# Fitting a nanobody to a bacterial YceI-like protein

A lysine projects from a strand of our target, a bacterial lipid/polyisoprenoid-binding YceI-like domain-containing protein, offering both a greasy stem and a charged tip.

Target sequence: MKQFVTTLLILATLILQAQDKYLTKSGSLGFEASVPSFEEVKAKNESVTVILNTENGEIAALLLVKGFRFKNALMEEHFNENYAESELYPKATFRGKIVNFSMDGLEGSKIQKVTIEGKLDFHGKTKQVTHITANISKNEHIISIEGSFIVQASDFNIEIPKIVKNKLSNEVHVAFNFDLVKK

Starting nanobody: QVQLVESGGGLVQAGGSLRLSCAASGRTSRPYVTGWFRQAPGKEREIVGAIKSSDGSTYYADSVRGRVTISRDYAQNTVYLQMNSLKPEDTAVYYCAAVKVFVGPIPIDPDDYGYWGQGTQVTVSS

A model of the two together, with the target as the first chain:
């Protein structure tokens, strides 16, 4: 009797935790490392996995580096072979939280500005990022998160050769757009 | 994934007005930018205007500036193109398009837009 009731309570808590997850496997993320007048080093990845725990605002993201698409196929090859070294470092990951996250703040269709902070792993290096500004909203069973941030290529052990500094920037602009569906 | 559906096209008198709608259907994404493009017979597809979802800022092409307004209905996930003072030169197929991510200002190049509707015809009679 007591063990059956205890088992039911444990199962109920597991079910409740699953209700607090929103996820996508098709999140969108792009970056540009070109100088403003040169868009050749611009790429998009449309296969980002993102999980949000709405109970505590914890967020994680994962992408495959070879999932980045460039308009220029030669630049895509150089990115994978010479900059990201995607055979050696196949993934980029983020683990962090939405600061002061609350489901109550998502009522209605209004967009709310939030801050996201956490650890970004890329090219074998880990960087704490504390200044990601994002807009978050909820419509029915979808939580939408979009925003942008800047990283330095040198923070990830990627050096921009002097000969190409008129086309490439150490400052990498990142944008993302995630539509998370309730699990 | 994202499916865009235009509506509101038709025949209108010169000097008249028309409102086009772009609805996202299915599992909705909130794009970075939703844009309106048009293609007149024998011409290249050109931007009419666009709206950024984050702050509602807009871009309008010079050929339509002052005559069009783009607005958004958050609850319906719909973007509108209000066109006034229509001219026969505005006759075209009008397309809704979207960009999910983009770094920089609102893109005006059709090649930067990854999602397109099927288009709606607008015909302006003289």
């Amino acid at each position: 009797m007591k063990q059956f009731v205890t088992t039911l309570l444990i199962l109920a808590t597991l079910i409740l935790q699953a209700q607090d997850k929103y996820l996508t496997k098709s999140g969108s993320l792009g970056f540009e490392a070109s100088v403003p007048s040169f868009e050749e080093v611009k790429a998009k990845n449309e296969s980002v996995t993102v999980i949000l725990n709405t109970e505590n605002g914890e967020i994680a993201a994962l992408l495959l580096v070879k999932g980045f698409r460039f308009k220029n196929a030669l630049m895509e090859e150089h990115f994978n072979e010479n900059y990201a070294e995607s055979e050696l470092y196949p993934k980029a990951t983020f683990r962090g939280k939405i600061v002061n996250f609350s489901m109550d703040g998502l009522e209605g269709s209004k967009i709310q500005k939030v801050t996201i902070e956490g650890k970004l792993d890329f090219h074998g290096k880990t960087k704490q990022v504390t200044h990601i500004t994002a807009n978050i909203s909820k419509n029915e069973h979808i939580i939408s998160i979009e925003g942008s941030f800047i990283v330095q290529a040198s923070d990830f052990n990627i050096e921009i050769p002097k000969i190409v500094k008129n086309k490439l920037s150490n400052e990498v602009h990142v944008a993302f757009n995630f539509d998370l569906v309730k699990k | 994934q994202v499916q865009l559906v235009e509506s509101g096209g038709g025949l209108v008198q010169a000097g008249g007005s028309l409102r086009l709608s772009c609805a996202a259907s299915g599992r909705t994404s909130r794009p970075y930018v939703t844009g309106w493009f048009r293609q007149a017979p024998g011409k290249e597809r050109e931007i009419v205007g666009a709206i950024k979802s984050s702050d509602g800022s807009t871009y309008y092409a010079d050929s339509v500036r002052g005559r069009v307004t783009i607005s958004r209905d958050y609850a319906q996930n719909t973007v509108y193109l209000q066109m006034n003072s229509l001219k026969p030169e505005d006759t075209a197929v009008y397309y809704c398009a979207a960009v999910k991510v983009f770094v920089g200002p609102i893109p005006i190049d059709p090649d930067d837009y990854g999602y397109w509707g099927q288009g709606t015809q607008v015909t302006v009679s003289s």

That lysine is target K44. Numbering runs sequentially along each chain, not by an antibody scheme. Every structure and binding effect here is computed rather than measured.

Each candidate mutates the reference, meaning the best nanobody so far, whose binding loops are CDR1, CDR2 and CDR3.

## The loops along the target's strands

Binder S29 hydrogen-bonds to target D179, while binder S54 grazes target N135. What follows from S to A at position 29 and S to N at position 54?

Prediction: Computed binding goes down. A29 still touches target D179 but loses its hydrogen bonds, a plausible cost, and N54 finds no steady partner.

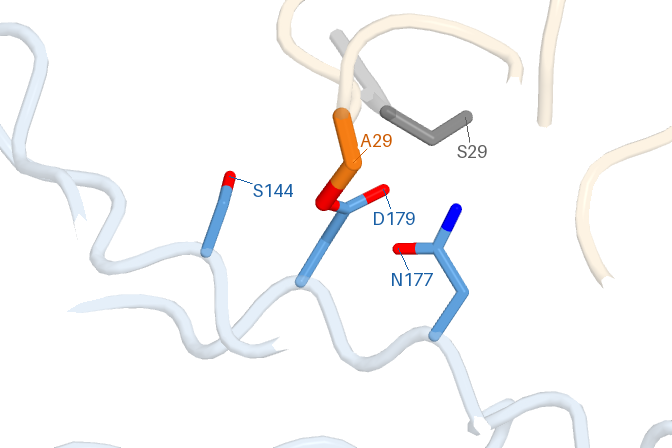
S to A at position 29 near target N177 and D179, with the old side chain gray, the new orange and the target blue. Only one of the repeated predictions is pictured each time, with dashes for its possible hydrogen bonds; the text counts only contacts that most of the models share.

Binder T28 skims target I142, and binder V101 nestles against target S28, L29, K44, A175 and F176. What about T to P at position 28 with V to F at position 101?

Prediction: A large loss. The complex cannot be modelled reliably, so crowding by the ring is only a guess.

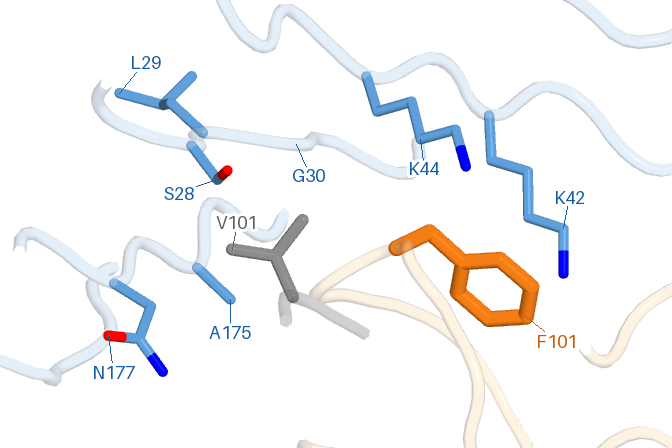
V to F at position 101 near target S28, L29 and K44.

Binder Y32 brushes target N177, and binder G114 has no lasting contact. How do Y to G at position 32 and G to D at position 114 fare?

Prediction: The modelled interaction gets much stronger, and this becomes the reference. D114 forms a salt bridge with target K44 despite nearby target E46, and binder S53 hydrogen-bonds to target E146. Charge pairing, reduced bulk or both may help.

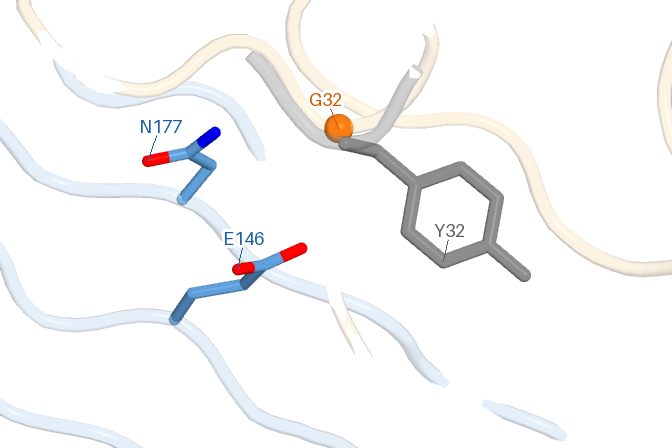
Y to G at position 32 near target E146 and N177.

Binder G26 lacks a partner, while S54 and F102 graze target E146 and K42 respectively. What comes of G to A at position 26, S to H at position 54 and F to I at position 102?

Prediction: Computed binding falls. H54 hydrogen-bonds to target E146, but binder S53 stops doing so, and binder V103 loses a backbone bond to target K42. The trade seems unfavorable.

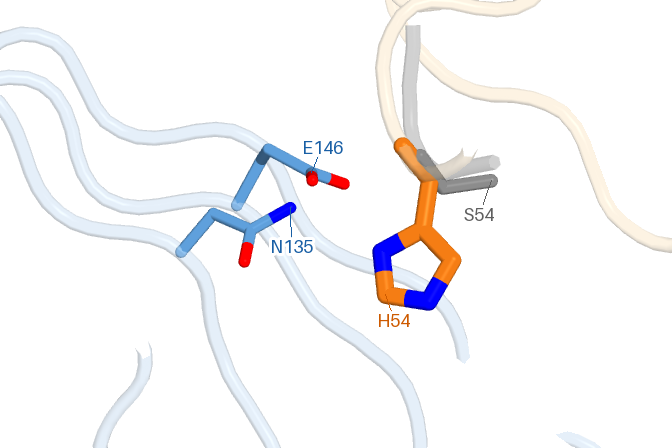
S to H at position 54 near target N135 and E146.

Binder S54 lightly touches target N135 and E146, and binder K100 pairs with target D179. What do S to L at position 54 and K to R at position 100 bring?

Prediction: A gain in computed binding, and both carry forward. L54 lies against target N135, E146 and G147, with a backbone bond to N135. R100 leaves target D179 for S26, S28 and E46. Either set of contacts could contribute.

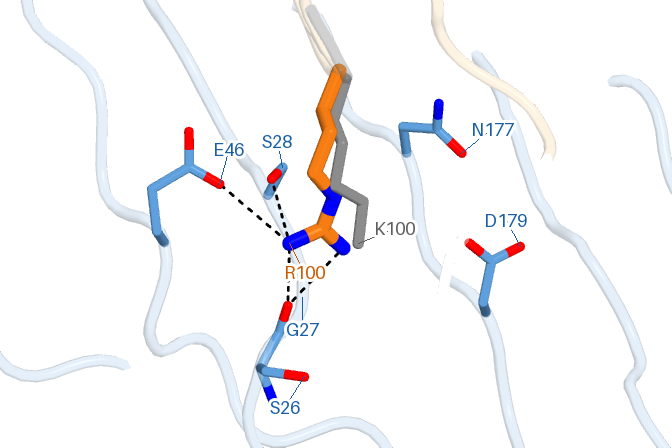
K to R at position 100 near target S26, S28, E46 and D179.

## CDR1 and its neighbors

Binder P31 skims target N177, and binder F102 skims target K42 and A175. What happens with P to T at position 31 and F to L at position 102?

Prediction: The modelled interaction weakens. Both positions stay peripheral, but binder L54 loses packing against target N135, and binder R100 its bond to target S28, suggesting an indirect effect through loop shape.

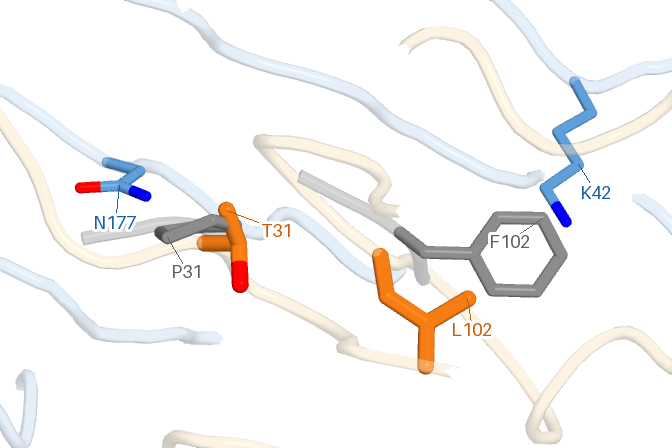
F to L at position 102 and P to T at position 31, with target K42 and N177.

Binder R30 hydrogen-bonds to target S137 and N177, and binder D114 pairs with target K44. Where do R to Q at position 30 and D to N at position 114 lead?

Prediction: Computed binding drops. Q30 keeps only the backbone bond to target N177, N114 offers target K44 a neutral hydrogen bond, and binder R100 releases target S26 and E46. One or both charges probably matter.

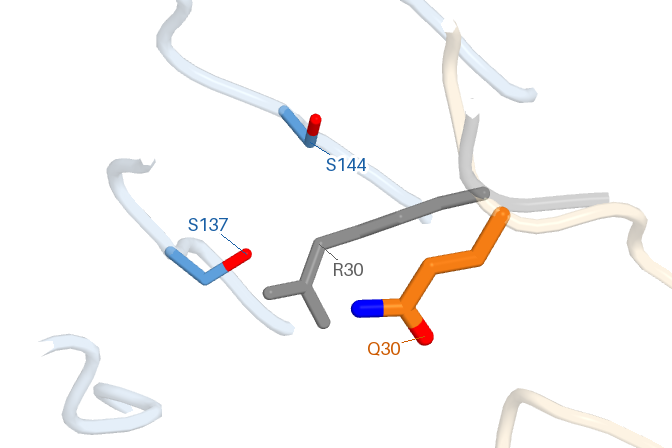
R to Q at position 30 near target S137 and S144.

Binder T28 grazes target D179, while binder V103 rests on target G30, F31, E32 and H173. What about T to Y at position 28 and V to Y at position 103?

Prediction: The pair is expected to destabilize the complex greatly. Y28 hydrogen-bonds to target S26 and Y103 to target H173, but packing across target G30 to E32 disappears. That surface may suit a compact side chain.

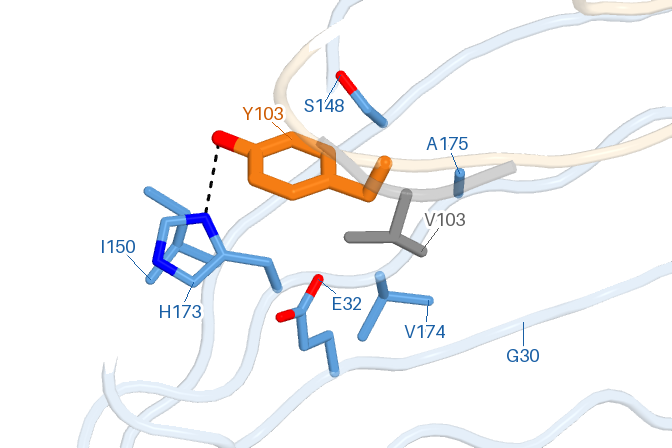
V to Y at position 103 near target G30, E32 and H173.

Binder S29 now only brushes target D179, and binder L54 covers target N135, E146 and G147. How do S to D at position 29 and L to P at position 54 fare?

Prediction: Computed binding goes down. P54 loses the backbone bond to target N135 and contact with G147. Proline's missing amide hydrogen may be responsible, though D29 also sits near an acid.

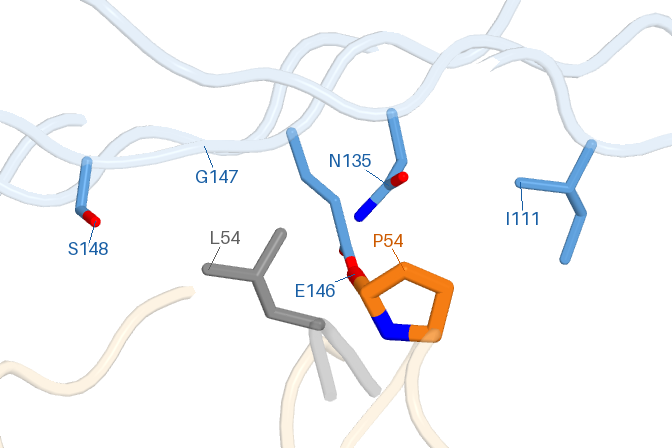
L to P at position 54 near target N135, E146 and G147.

Binder R27 skims target I142 and D179, and binder F102 skims target K42 and A175. What follows from R to K at position 27 and F to P at position 102?

Prediction: A loss in modelled binding. Binder R100 trades target S26 and E46 for more contact with N177, and binder V101 leaves target F176. Proline may reshape CDR3.

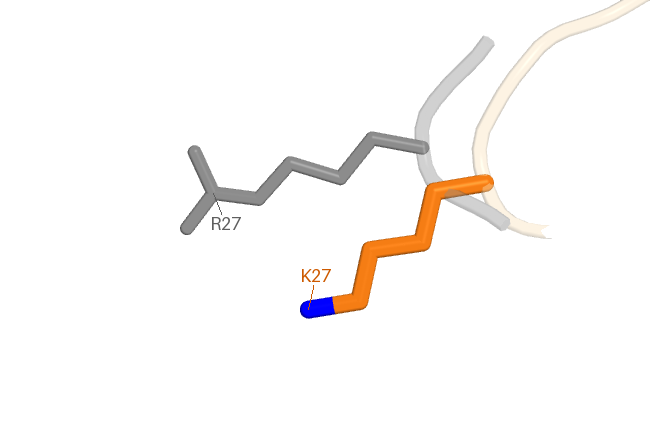
R to K at position 27, with no target residue close enough to draw.

Binder S29 and D111 just reach target D179 and K71 respectively. What do S to N at position 29 and D to F at position 111 do?

Prediction: Computed binding is essentially unchanged. Both contacts remain marginal, and binder R100 loses its bond to target S28 without evident cost.

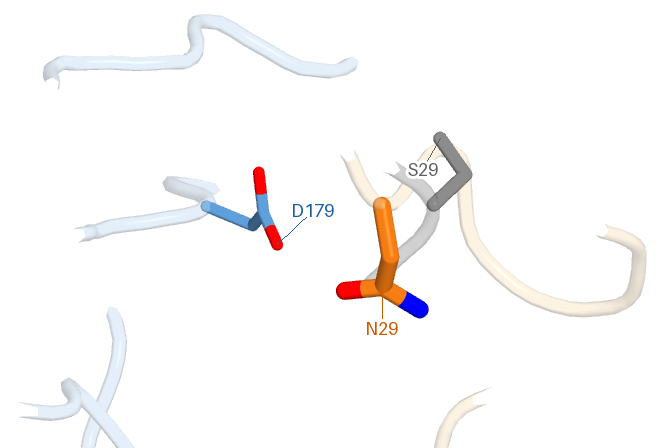
S to N at position 29 near target D179.

## CDR3 and its surroundings

Binder S53 bonds to target E146, V103 covers target G30 to E32 and H173, and binder D111 grazes target K71. What comes of S to G at position 53, V to I at position 103 and D to G at position 111?

Prediction: The modelled interaction gets weaker. G53 loses the hydrogen bond, G111 has no steady contact, and I103 exchanges target G30 for V174 and A175. Any of these could be the cost.

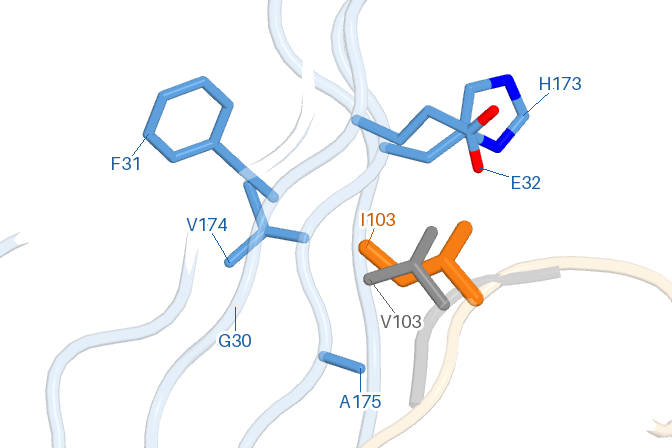
V to I at position 103 near target G30, H173 and A175.

Binder R100 engages target S26, S28, E46 and N177, whereas binder I108 has no regular partner. What about R to K at position 100 with I to F at position 108?

Prediction: Computed binding holds level. K100 returns to target D179, and F108 stays unengaged. Either positive residue seems acceptable, hinting that binder L54 drives the earlier gain.

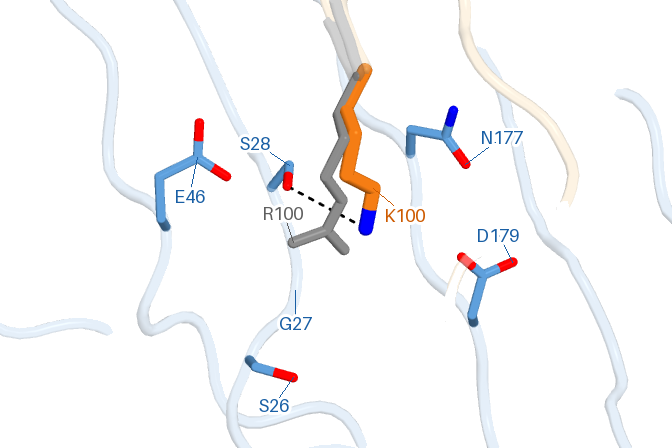
R to K at position 100 near target S28, E46 and D179.

Binder G32 brushes target E146 and N177, binder V99 brushes target K44, and binder I106 lacks steady contact. What follows from G to A at position 32, V to D at position 99 and I to A at position 106?

Prediction: Together they are expected to stabilize the complex, and all enter the reference. D99 joins binder D114 in pairing with target K44, plausibly helping. Binder R27 now engages target S26, S28 and E46, as binder R100 releases S26 and E46.

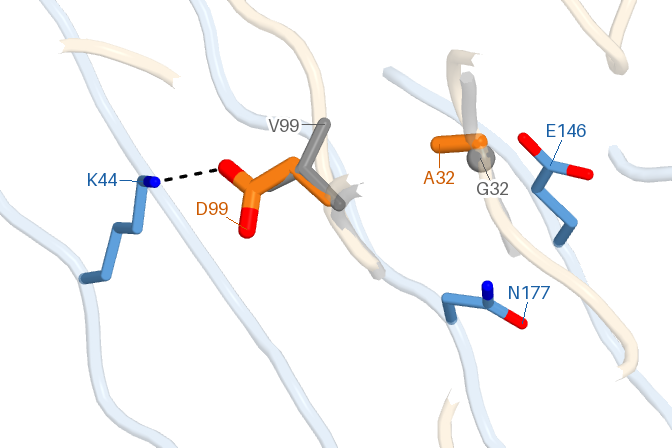
G to A at position 32 and V to D at position 99, with target K44, E146 and N177.

Binder P31 grazes target N177, binder R100 bonds to target S28, N177 and D179, and binder V103 covers target G30 to E32 and H173. How do P to S at position 31, R to I at position 100 and V to F at position 103 fare?

Prediction: Computed binding falls sharply. The nanobody shifts, I100 cannot pair with target D179, and F103 leaves target H173. Lost charge and added bulk are both suspects.

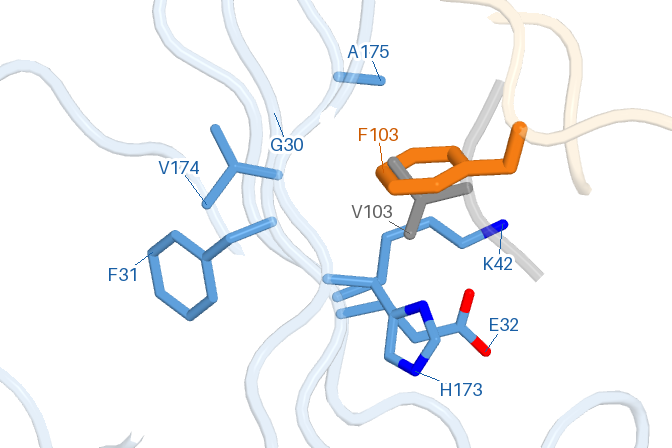
V to F at position 103 near target E32, K42 and H173.

## The flanks of the interface

Binder R30 bonds to target S144, N177 and D179, binder D112 to target K42, K44 and K71, and binder D114 to target K44. What happens with R to M at position 30, D to E at position 112 and D to F at position 114?

Prediction: A large loss in computed binding. M30 and F114 forfeit salt bridges, while E112 loses the backbone bond to target K44 and approaches target E40. Binder R27 also loses its bonds. Poorer charge matching is the likely cause.

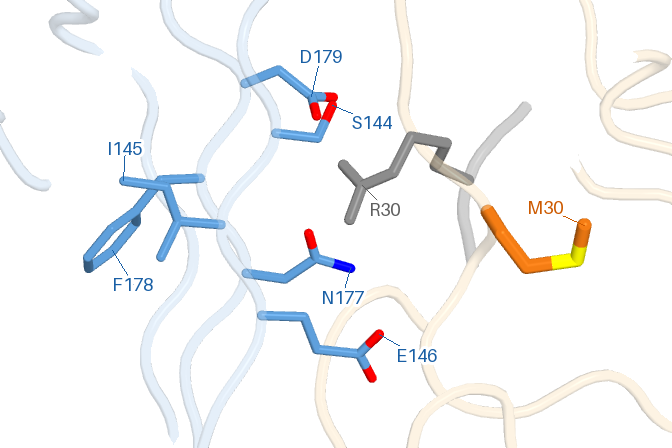
R to M at position 30 near target S144, N177 and D179.

Binder L54 lies against target N135, E146 and G147, and binder V101 against target S28, L29, K44 and F176. What about L to K at position 54 and V to L at position 101?

Prediction: The modelled interaction gets far weaker. K54 moves to target T133 and S148. L101 keeps its neighbors and adds target A175, but binder R27 loses its bonds. Abandoning the leucine's patch or enlarging position 101 may be responsible.

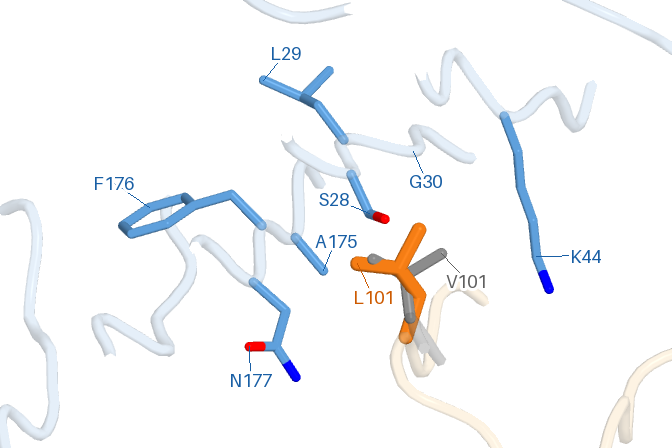
V to L at position 101 near target L29, K44 and F176.

Binder L54 occupies that same patch, and binder D99 pairs with target K44. Where do L to E at position 54 and D to E at position 99 lead?

Prediction: Computed binding drops steeply. E99 keeps the salt bridge, but E54 merely grazes target S148, perhaps repelled by target E146. Binder R27 again loses its bonds.

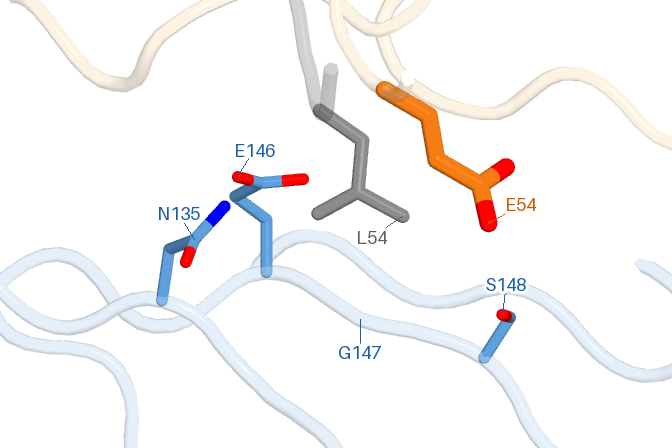
L to E at position 54 near target N135, E146 and S148.

## The whole interface

The best design carries A32, L54, D99, R100, A106 and D114, and its predicted binding is far stronger than the starting nanobody's, with a confidently modelled interface.

Final sequence: QVQLVESGGGLVQAGGSLRLSCAASGRTSRPAVTGWFRQAPGKEREIVGAIKSLDGSTYYADSVRGRVTISRDYAQNTVYLQMNSLKPEDTAVYYCAADRVFVGPAPIDPDDYDYWGQGTQVTVSS

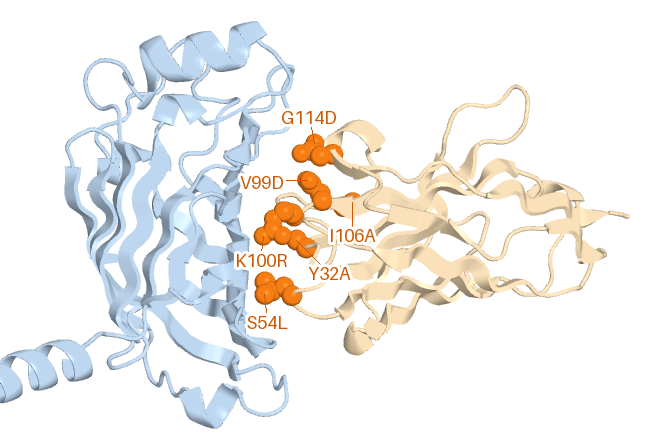
The final complex, with the target pale blue, the binder pale orange and side chains that differ from the start as orange spheres.

The predictions favor aspartates facing the target's lysines: binder D99 and D114 at target K44, and binder D112 at target K42 and K71. They also favor positive residues facing its acids: binder R27 at target E46, and binder R30 and R100 at target D179, with lysine tolerated at 100 in an earlier reference.

For packing, they favor binder valines at 101 and 103 and leucine at 54, beside a serine at 53 that bonds to target E146. Candidates that enlarge those valines, put charge or proline at 54, or neutralize 30, 100 or 114 all lose computed binding. Those changes look best avoided, although each comes with other mutations, so its individual cost is an inference.